# Side-chain replacements in a nanobody modelled against a NIPSNAP protein

The target is a NIPSNAP domain-containing protein from the Nitrospinae/Tectomicrobia group.

Target sequence: MLYSLRTHHVAPGKMDDFHKLRREALPFFEKHGIRVVGYWKTEIGPSPCVVSLTAFQDWAHYEKAQGSLVADPEFKKLMGRFQGLSLRTETVILRPTDYSPLQ

Starting nanobody (the binder, numbered sequentially): QVQLQESGGGLVQAGGSLRLSCAASGRTDGIDLMGWYRQAPGKERELVATITRYGYPYYADSVRGRFTIARDNAKNTVYLQMNSLNPEDTAVYYCNAARILTDGYGFERYWGQGTQVTVSS

Predicted starting complex, target first:
């Protein structure tokens, strides 16, 4: 499995709006075959962040699924509404170690 | 900008081998992924193999066990060793380099002009 770990640095005062739009985005991930492992918010630490983990079968699946998602016109409209809600997003692509419970 | 130059394509008989090379120049710091795609006449371009800057390779099922990808970070060069070639491997092979975007919307990608590989029966 290949994983995408994304950290969204939410703008001050925008967390409720961010969560609302994030919920609207969930059906698009399912539509394009992207499995969501989880969404987390900062409880203690650098704040305010929302962290997501998505899973892909392999690199070929990542390229096809991510490509079709960003090309979806309705998803593009939704992403336009995120303007000003997030200061930045960081993405790390991960592969599990052999000792990870999640493979 | 990153420029990619492929070499090593050509004509080979079935069962033969070829080694492709791709050298990256320009702003090459921070290239996270290098790899090879191919496009046969009348077919979609497909991913063949990729390798991360840490040396972790990926192979499409159609080439696994026959092709080997390797990367020399000091030279910003990626290699594709293609063994046990068959006519279905005939395609234009494109080198690709990618840098992850800090805003998280995928990769900034750079493509070579392609090199022809022709495998005769």
């Amino acid at each position: 499995m290949l994983y995408s770990l994304r950290t969204h640095h939410v703008a001050p005062g925008k967390m409720d709006d961010f969560h609302k739009l994030r919920r609207e985005a969930l059906p698009f991930f399912e539509k394009h075959g992207i499995r969501v492992v989880g969404y987390w918010k900062t409880e203690i630490g650098p704040s305010p962040c929302v962290v997501s983990l998505t899973a892909f079968q392999d690199w070929a699946h990542y390229e096809k699924a991510q490509g079709s998602l960003v090309a979806d016109p309705e998803f593009k409209k939704l992403m336009g509404r995120f303007q000003g809600l997030s200061l930045r997003t960081e993405t790390v692509i991960l592969r599990p170690t052999d000792y990870s419970p999640l493979q | 900008q990153v420029q990619l130059q492929e070499s090593g394509g050509g004509l080979v008989q079935a069962g033969g081998s070829l080694r492709l090379s791709c050298a990256a120049s320009g702003r090459t710091d921070g290239i996270d992924l290098m790899g090879w795609y191919r496009q046969a006449p009348g077919k979609e371009r497909e991913l063949v193999a990729t390798i991360t800057r840490y040396g972790y390779p990926y192979y499409a099922d159609s080439v696994r066990g026959r092709f080997t990808i390797a990367r020399d970070n000091a030279k910003n060069t990626v290699y594709l060793q293609m063994n046990s070639l068959n006519p279905e491997d005939t395609a234009v092979y494109y080198c690709n380099a990618a840098r992850i975007l800090t805003d998280g919307y995928g990769f900034e990608r750079y493509w070579g002009q392609g090199t022809q590989v022709t495998v005769s029966s």

All structures and outcomes here are computed predictions, not experimental measurements.

## Side chains of CDR3 and CDR2

Variant 1 changes Ile100 to Leu, Thr102 to Ile and Tyr105 to Phe in CDR3. Computationally, it binds comparably to the template, the best design so far and at this point the starting nanobody. Leu100 adds target Ile93 to an existing contact with Thr91, while Ile102 stays peripheral. Phe105 reaches beyond target Met79 to Arg6, Phe29, Gln66, Val70 and Phe75. The broader contact brings no predicted gain, and like every variant that fails to surpass the template, this one is set aside.

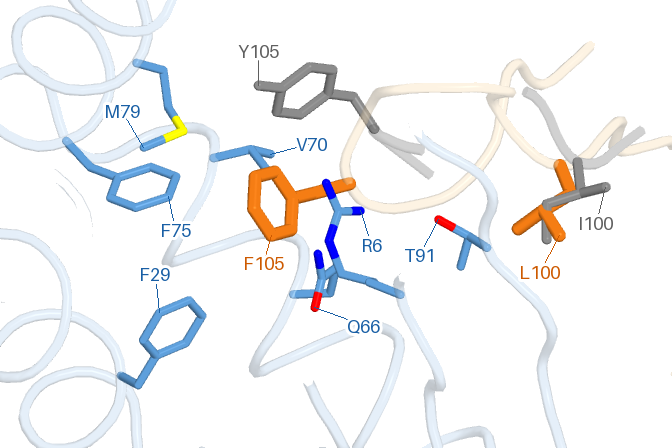
Tyr105 to Phe and Ile100 to Leu with target Arg6, Phe75, Met79 and Thr91, showing old side chains in gray, new ones in orange and target residues in blue. Only one of the repeated predictions is pictured each time, with dashes for its possible hydrogen bonds; only those that persist from model to model count as bonds in the text.

Variant 2 changes Thr50 to Ser in CDR2, which is predicted to confer greatly diminished binding. Thr50 only grazes target Trp59, yet with Ser the binder has no reliable placement. The lost methyl group may support the surface around that tryptophan, although so light a contact hardly explains the size of the effect.

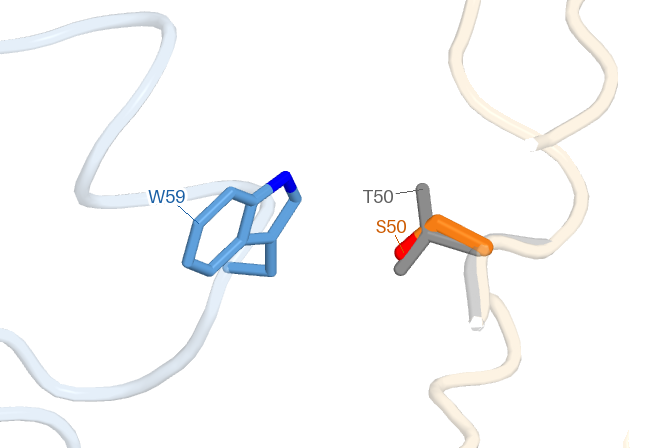
Thr50 to Ser, overlaid on the template's pose, with target Trp59.

Variant 3 combines Thr50 to Ala with Asp103 to Lys and Gly106 to Phe in CDR3, and the computed call is strongly unfavorable. In the template these residues lie lightly against the target, Thr50 at Trp59, Asp103 at Arg6 and Thr89, and Gly106 at Tyr62. The variant cannot be positioned with confidence. Trimming Thr50, placing a positive charge near an arginine and enlarging a glycine could each contribute.

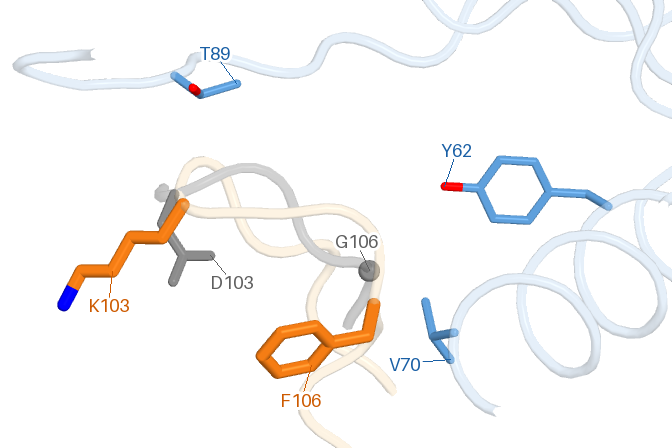
Gly106 to Phe and Asp103 to Lys with target Tyr62, Val70 and Thr89.

## CDR3 near target Glu63 and Arg6

If the binder takes on Arg109 to His in CDR3, as in variant 4, its engagement with the target will likely be preserved. His109 turns a marginal contact with target Glu63 into a hydrogen bond, but framework Tyr37 loses its hydrogen bond and packing with that glutamate. The exchange of partners appears roughly even.

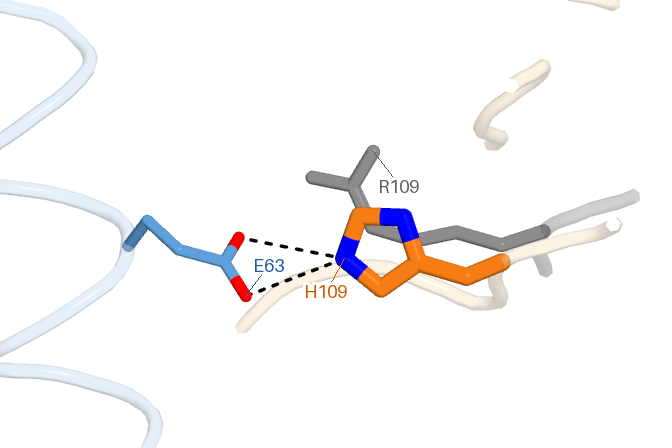
Arg109 to His with target Glu63.

Variant 5 carries Thr102 to Asp and Asp103 to Gly, and in the model it binds about as well as the template. Asp102 moves closer than Thr did, resting against target Thr89 and hydrogen bonding to the backbone of Thr91. Position 103 remains only loosely engaged with target Arg6 and Thr89, so its side chain may have little to lose here.

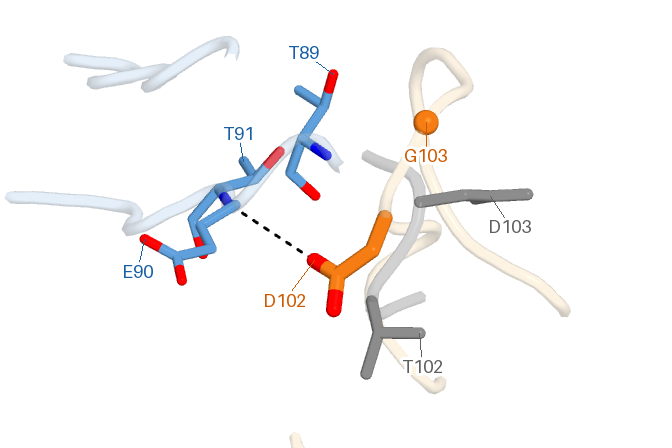
Thr102 to Asp and Asp103 to Gly with target Thr89, Glu90 and Thr91.

In variant 6, Gly104 to Thr in CDR3 confers no appreciable change in predicted binding. The backbone hydrogen bond from position 104 to target Arg6 survives, as it needs no particular side chain. Binder Thr102 gains a backbone hydrogen bond to target Thr91, perhaps offset by binder Ile100 losing its packing there.

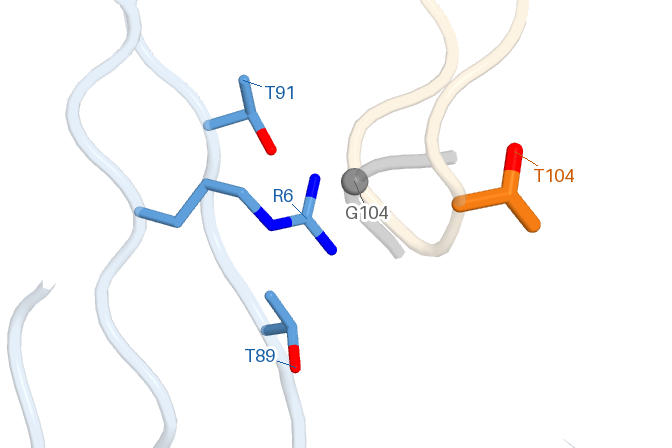
Gly104 to Thr with target Arg6, Thr89 and Thr91.

Variant 7 joins Leu33 to Phe in CDR1 with Ile100 to Ser and Gly104 to Leu, and its predicted effect is strongly unfavorable. The original residues contact target Trp59, Thr91 and Arg6, respectively, whereas the variant yields no dependable binding geometry. Added bulk at 33 or 104, or lost nonpolar surface at 100, may be responsible.

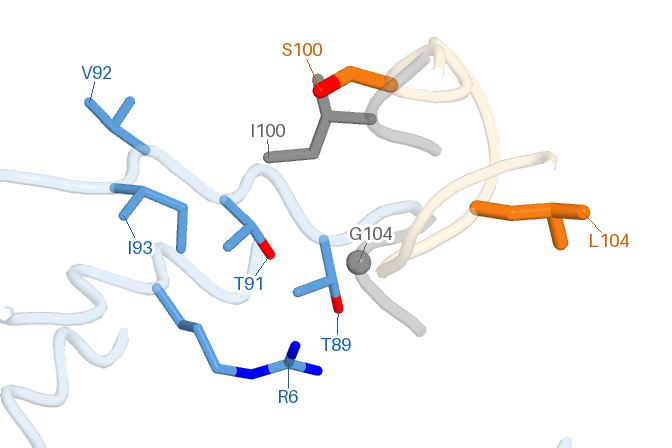
Gly104 to Leu and Ile100 to Ser, overlaid on the template's pose, with target Arg6, Thr91 and Ile93.

With Gly104 to Thr, Tyr105 to Pro and Arg109 to His together, in variant 8, engagement will likely be enhanced. Thr104 keeps the backbone bond to target Arg6, and His109 again displaces binder Tyr37 as the partner of target Glu63. Pro105 gives up the tyrosine's contact with target Met79 and merely brushes Arg6, Gln66, Leu69 and Val70, while binder Phe107 gains target Ile93.

The replacements at 104 and 109 were each neutral alone, which points to the proline or the combination. Proline restricts the backbone and may hold the loop in a useful shape. This variant becomes the template.

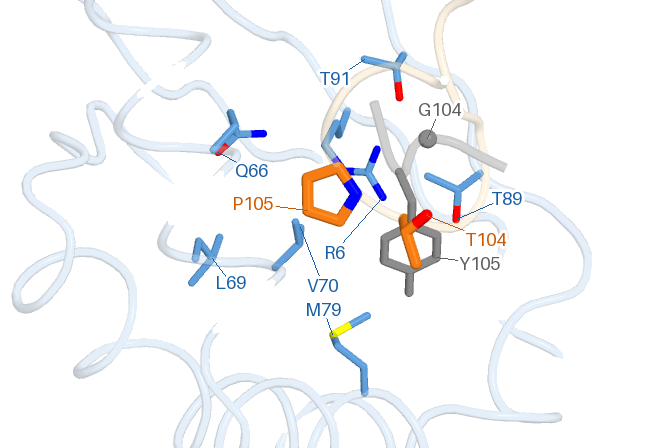
Tyr105 to Pro and Gly104 to Thr with target Arg6, Gln66, Val70 and Met79.

Variant 9, with Thr104 to Ser and His109 to Arg, is computed to bind less well than the new template. Arg109 forms a salt bridge with target Glu63, binder Tyr37 regains that residue, and Pro105 settles against target Val70. However, Ser104 lacks the backbone bond to target Arg6, and Phe107 leaves target Ile93. These losses appear to outweigh the new charge pair.

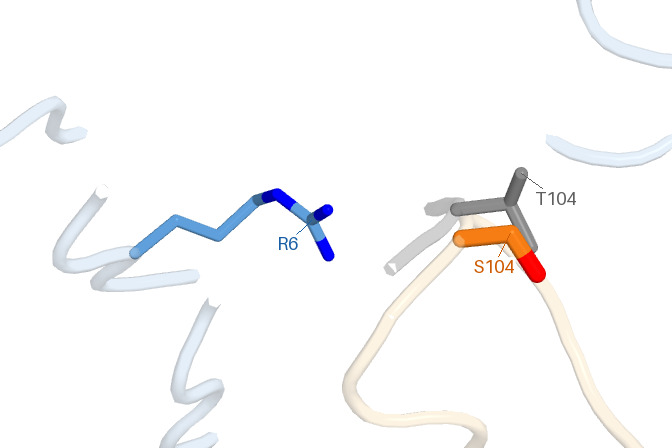
Thr104 to Ser with target Arg6.

## The target strand around Thr91 and neighboring surfaces

Variant 10 introduces Arg99 to Lys and Thr102 to His in CDR3, which confer improved binding in the prediction. Position 99 has no persistent target contact with either side chain. His102 retains the backbone bond that Thr102 makes to target Arg6 in the template, lies against Glu90 and Thr91, and hydrogen bonds to the Thr91 backbone.

Binder Leu101 also gains a backbone bond to target Thr91, and Asp103 bonds to the backbone of target Thr89. Histidine offers both a flat ring and polar nitrogens, which plausibly suits this strand, but its effect is not separated from that of Lys99. Both pass into the template.

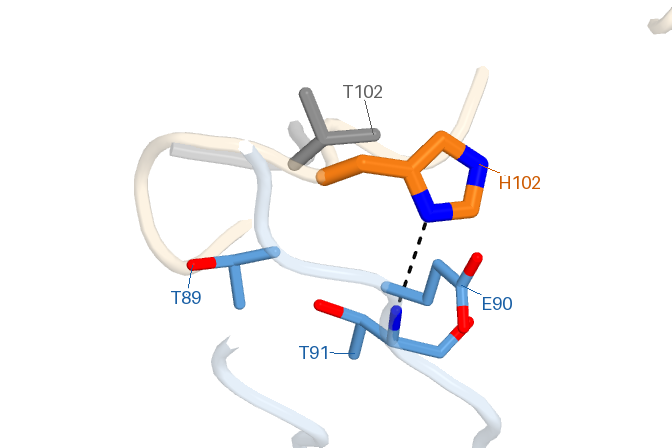
Thr102 to His with target Thr89, Glu90 and Thr91.

For His102 to Asp with Asp103 to Gly, variant 11, the computed call is strongly unfavorable. Both positions lose their hydrogen bonds and only skim the target around Arg6 and Thr89. Binder Thr50 and Tyr58 also lose contact with target Trp59 and Ala60, respectively. The same pair was tolerated in variant 5, but it now removes an established network.

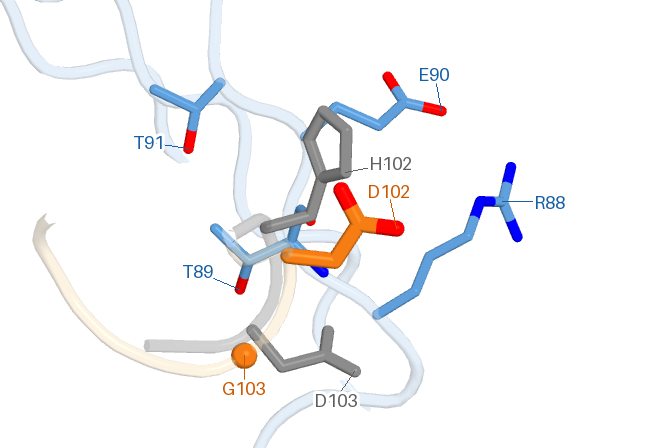
His102 to Asp and Asp103 to Gly with target Arg88, Thr89, Glu90 and Thr91.

If the binder takes on Arg53 to Ser in CDR2, as in variant 12, engagement will likely be unchanged. Neither residue makes lasting contact with the target, which probably explains the tolerance.

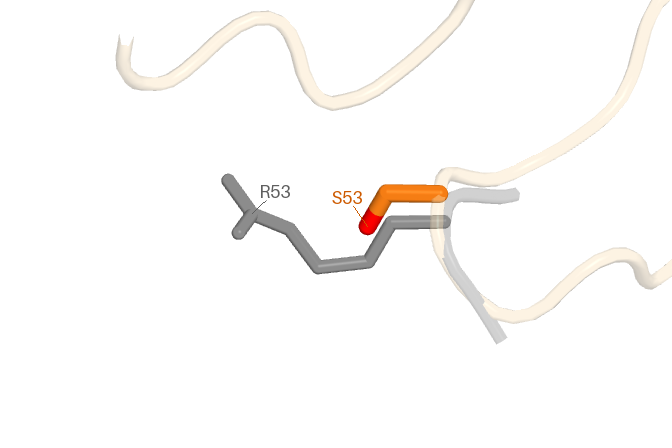
Arg53 to Ser, with no target residue near enough to be drawn.

Variant 13 carries only Ala98 to Met in CDR3 and, computationally, binds better than the template. Ala98 has no stable target contact, whereas the longer methionine reaches Glu63. Binder Ile100 gains target Trp59 and Tyr62, and Pro105 gains Met79. In exchange, binder Tyr58, His102 and Pro105 lose target Ala60, Glu90 and Arg6, respectively. The flexible, nonpolar side chain seems to fill a gap and seat CDR3 against the helices, and it is carried forward.

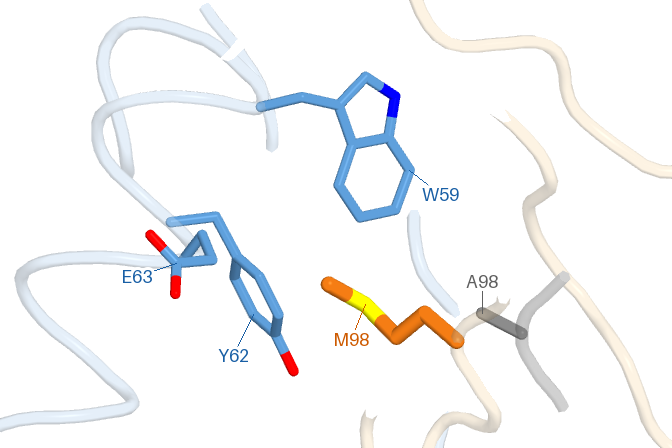
Ala98 to Met with target Trp59, Tyr62 and Glu63.

In variant 14, Asp103 to Gly alone confers sharply diminished predicted binding. The hydrogen bond to the backbone of target Thr89 disappears, leaving faint contact with Arg6 and Thr89. Together with variants 5 and 11, this suggests that the aspartate matters once the loop positions it to make that bond.

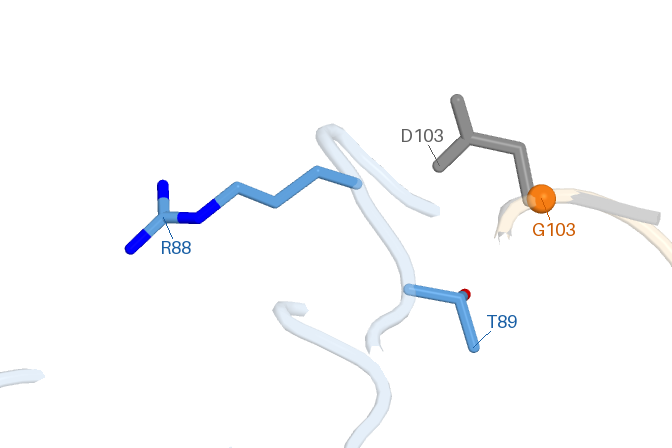
Asp103 to Gly with target Arg88 and Thr89.

## Loop contacts across the helices and strands

Variant 15 pairs Leu33 to Phe with Leu101 to Ile in CDR3, and the predicted effect is strongly unfavorable. Phe33 still meets target Trp59, but Ile101 loses the backbone bond to Thr91. New backbone bonds from binder Thr104 to target Arg6 and from Pro105 to target Gln66 do not compensate. Branching close to the backbone may distort position 101, although Phe33, also present in variant 7, could be the cause.

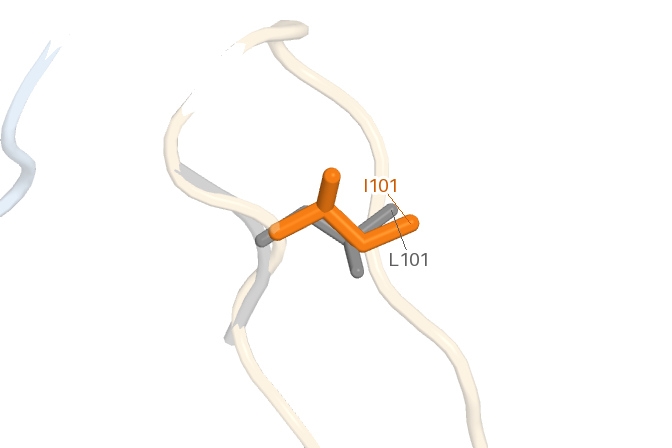
Leu101 to Ile, with no target residue near enough to be drawn.

With Leu101 to Thr, Pro105 to Glu and Phe107 to Tyr in CDR3, variant 16, engagement will likely be severely impaired. Glu105 trades the proline's contacts with target Val70 and Met79 for salt bridges to Arg6 and Arg22, packing against Phe29 and Phe75, and a backbone bond to Gln66. Tyr107 bonds to the backbone of target Gly67 but leaves Tyr62 and Glu63.

Meanwhile, Thr101 loses the backbone bond to target Thr91, and His102 loses its Arg6 bond and Thr91 packing, although Thr104 gains a bond to Arg6. The new polar contacts apparently cannot repay the loosened hold on the strand.

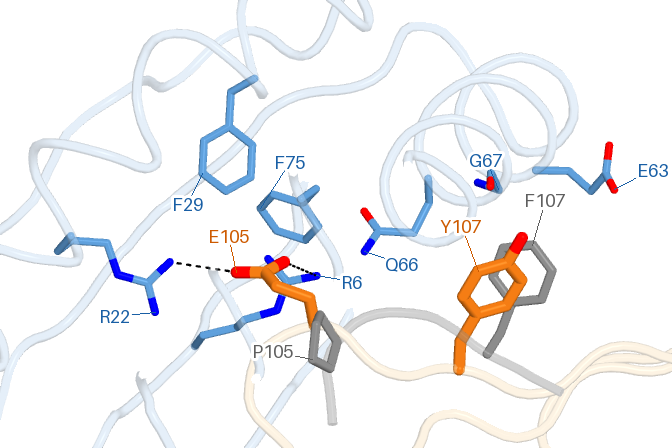
Pro105 to Glu and Phe107 to Tyr with target Arg6, Arg22, Gln66 and Gly67.

Variant 17, carrying Thr50 to Ser and Asp103 to Glu, binds less well than the template in the model. Glu103 keeps the bond to the backbone of target Thr89 and adds contact with Arg88. Ser50 only grazes target Trp59, against which Thr50 now sits closely. Variant 2 makes the serine the likelier liability.

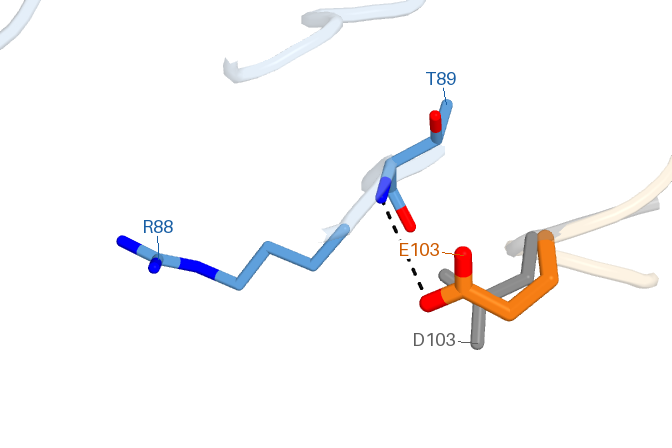
Asp103 to Glu with target Arg88 and Thr89.

In variant 18, His102 to Asp and Phe107 to Leu confer diminished predicted binding. Asp102 preserves the bonds to target Arg6 and Thr91 but shifts its packing from Thr91 to Glu90, a like charge. Leu107 retains target Tyr62 and Glu63 but loses Gln66 and Gly67. Binder Met98 and Pro105 also slip from target Glu63 and Val70, respectively. Losing either ring could account for the decline.

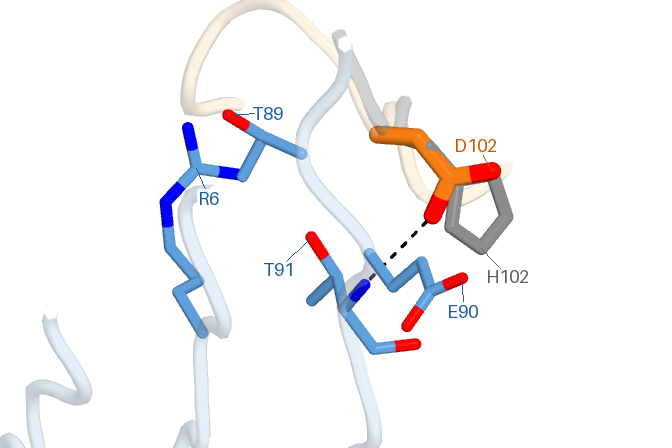
His102 to Asp with target Arg6, Thr89, Glu90 and Thr91.

## The complete interface

The best design is variant 13, which has a confidently modelled interface and is predicted to bind far better than the starting nanobody. It carries Ala98 to Met, Arg99 to Lys, Thr102 to His, Gly104 to Thr, Tyr105 to Pro and Arg109 to His.

Final sequence: QVQLQESGGGLVQAGGSLRLSCAASGRTDGIDLMGWYRQAPGKERELVATITRYGYPYYADSVRGRFTIARDNAKNTVYLQMNSLNPEDTAVYYCNAMKILHDTPGFEHYWGQGTQVTVSS

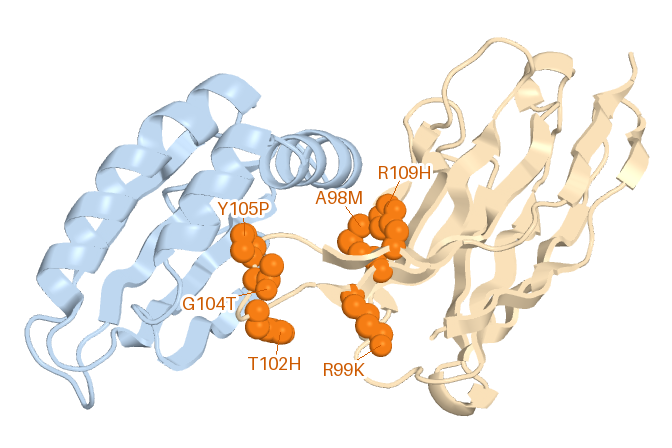
The final complex, with the target in pale blue, the binder in pale orange and the side chains that differ from the start as orange spheres.

Along the target's helices, the predictions favor close, largely nonpolar packing. Binder Leu33, Leu47, Thr50, Tyr58 and Ile100 surround target Trp59, with Tyr58 also hydrogen bonding to target Asp58. Binder Tyr37, His109 and a long side chain at 98 meet target Glu63. Phe107 covers the target helix from Tyr62 to Gly67, and the compact Pro105 sits against target Val70 and Met79.

Along the strands, they favor hydrogen bonds involving the backbone: binder Leu101 and His102 to target Thr91, His102 to target Arg6, and an acidic side chain at 103 to target Thr89. They disfavor shrinking Thr50 or removing the side chain at 103 once it is engaged. Phe33, Ile or Thr at 101, and Leu or Tyr at 107 warrant caution, although they appear only in combinations. Added salt bridges bring no predicted benefit in variants that also loosen the loop's hold on the strands.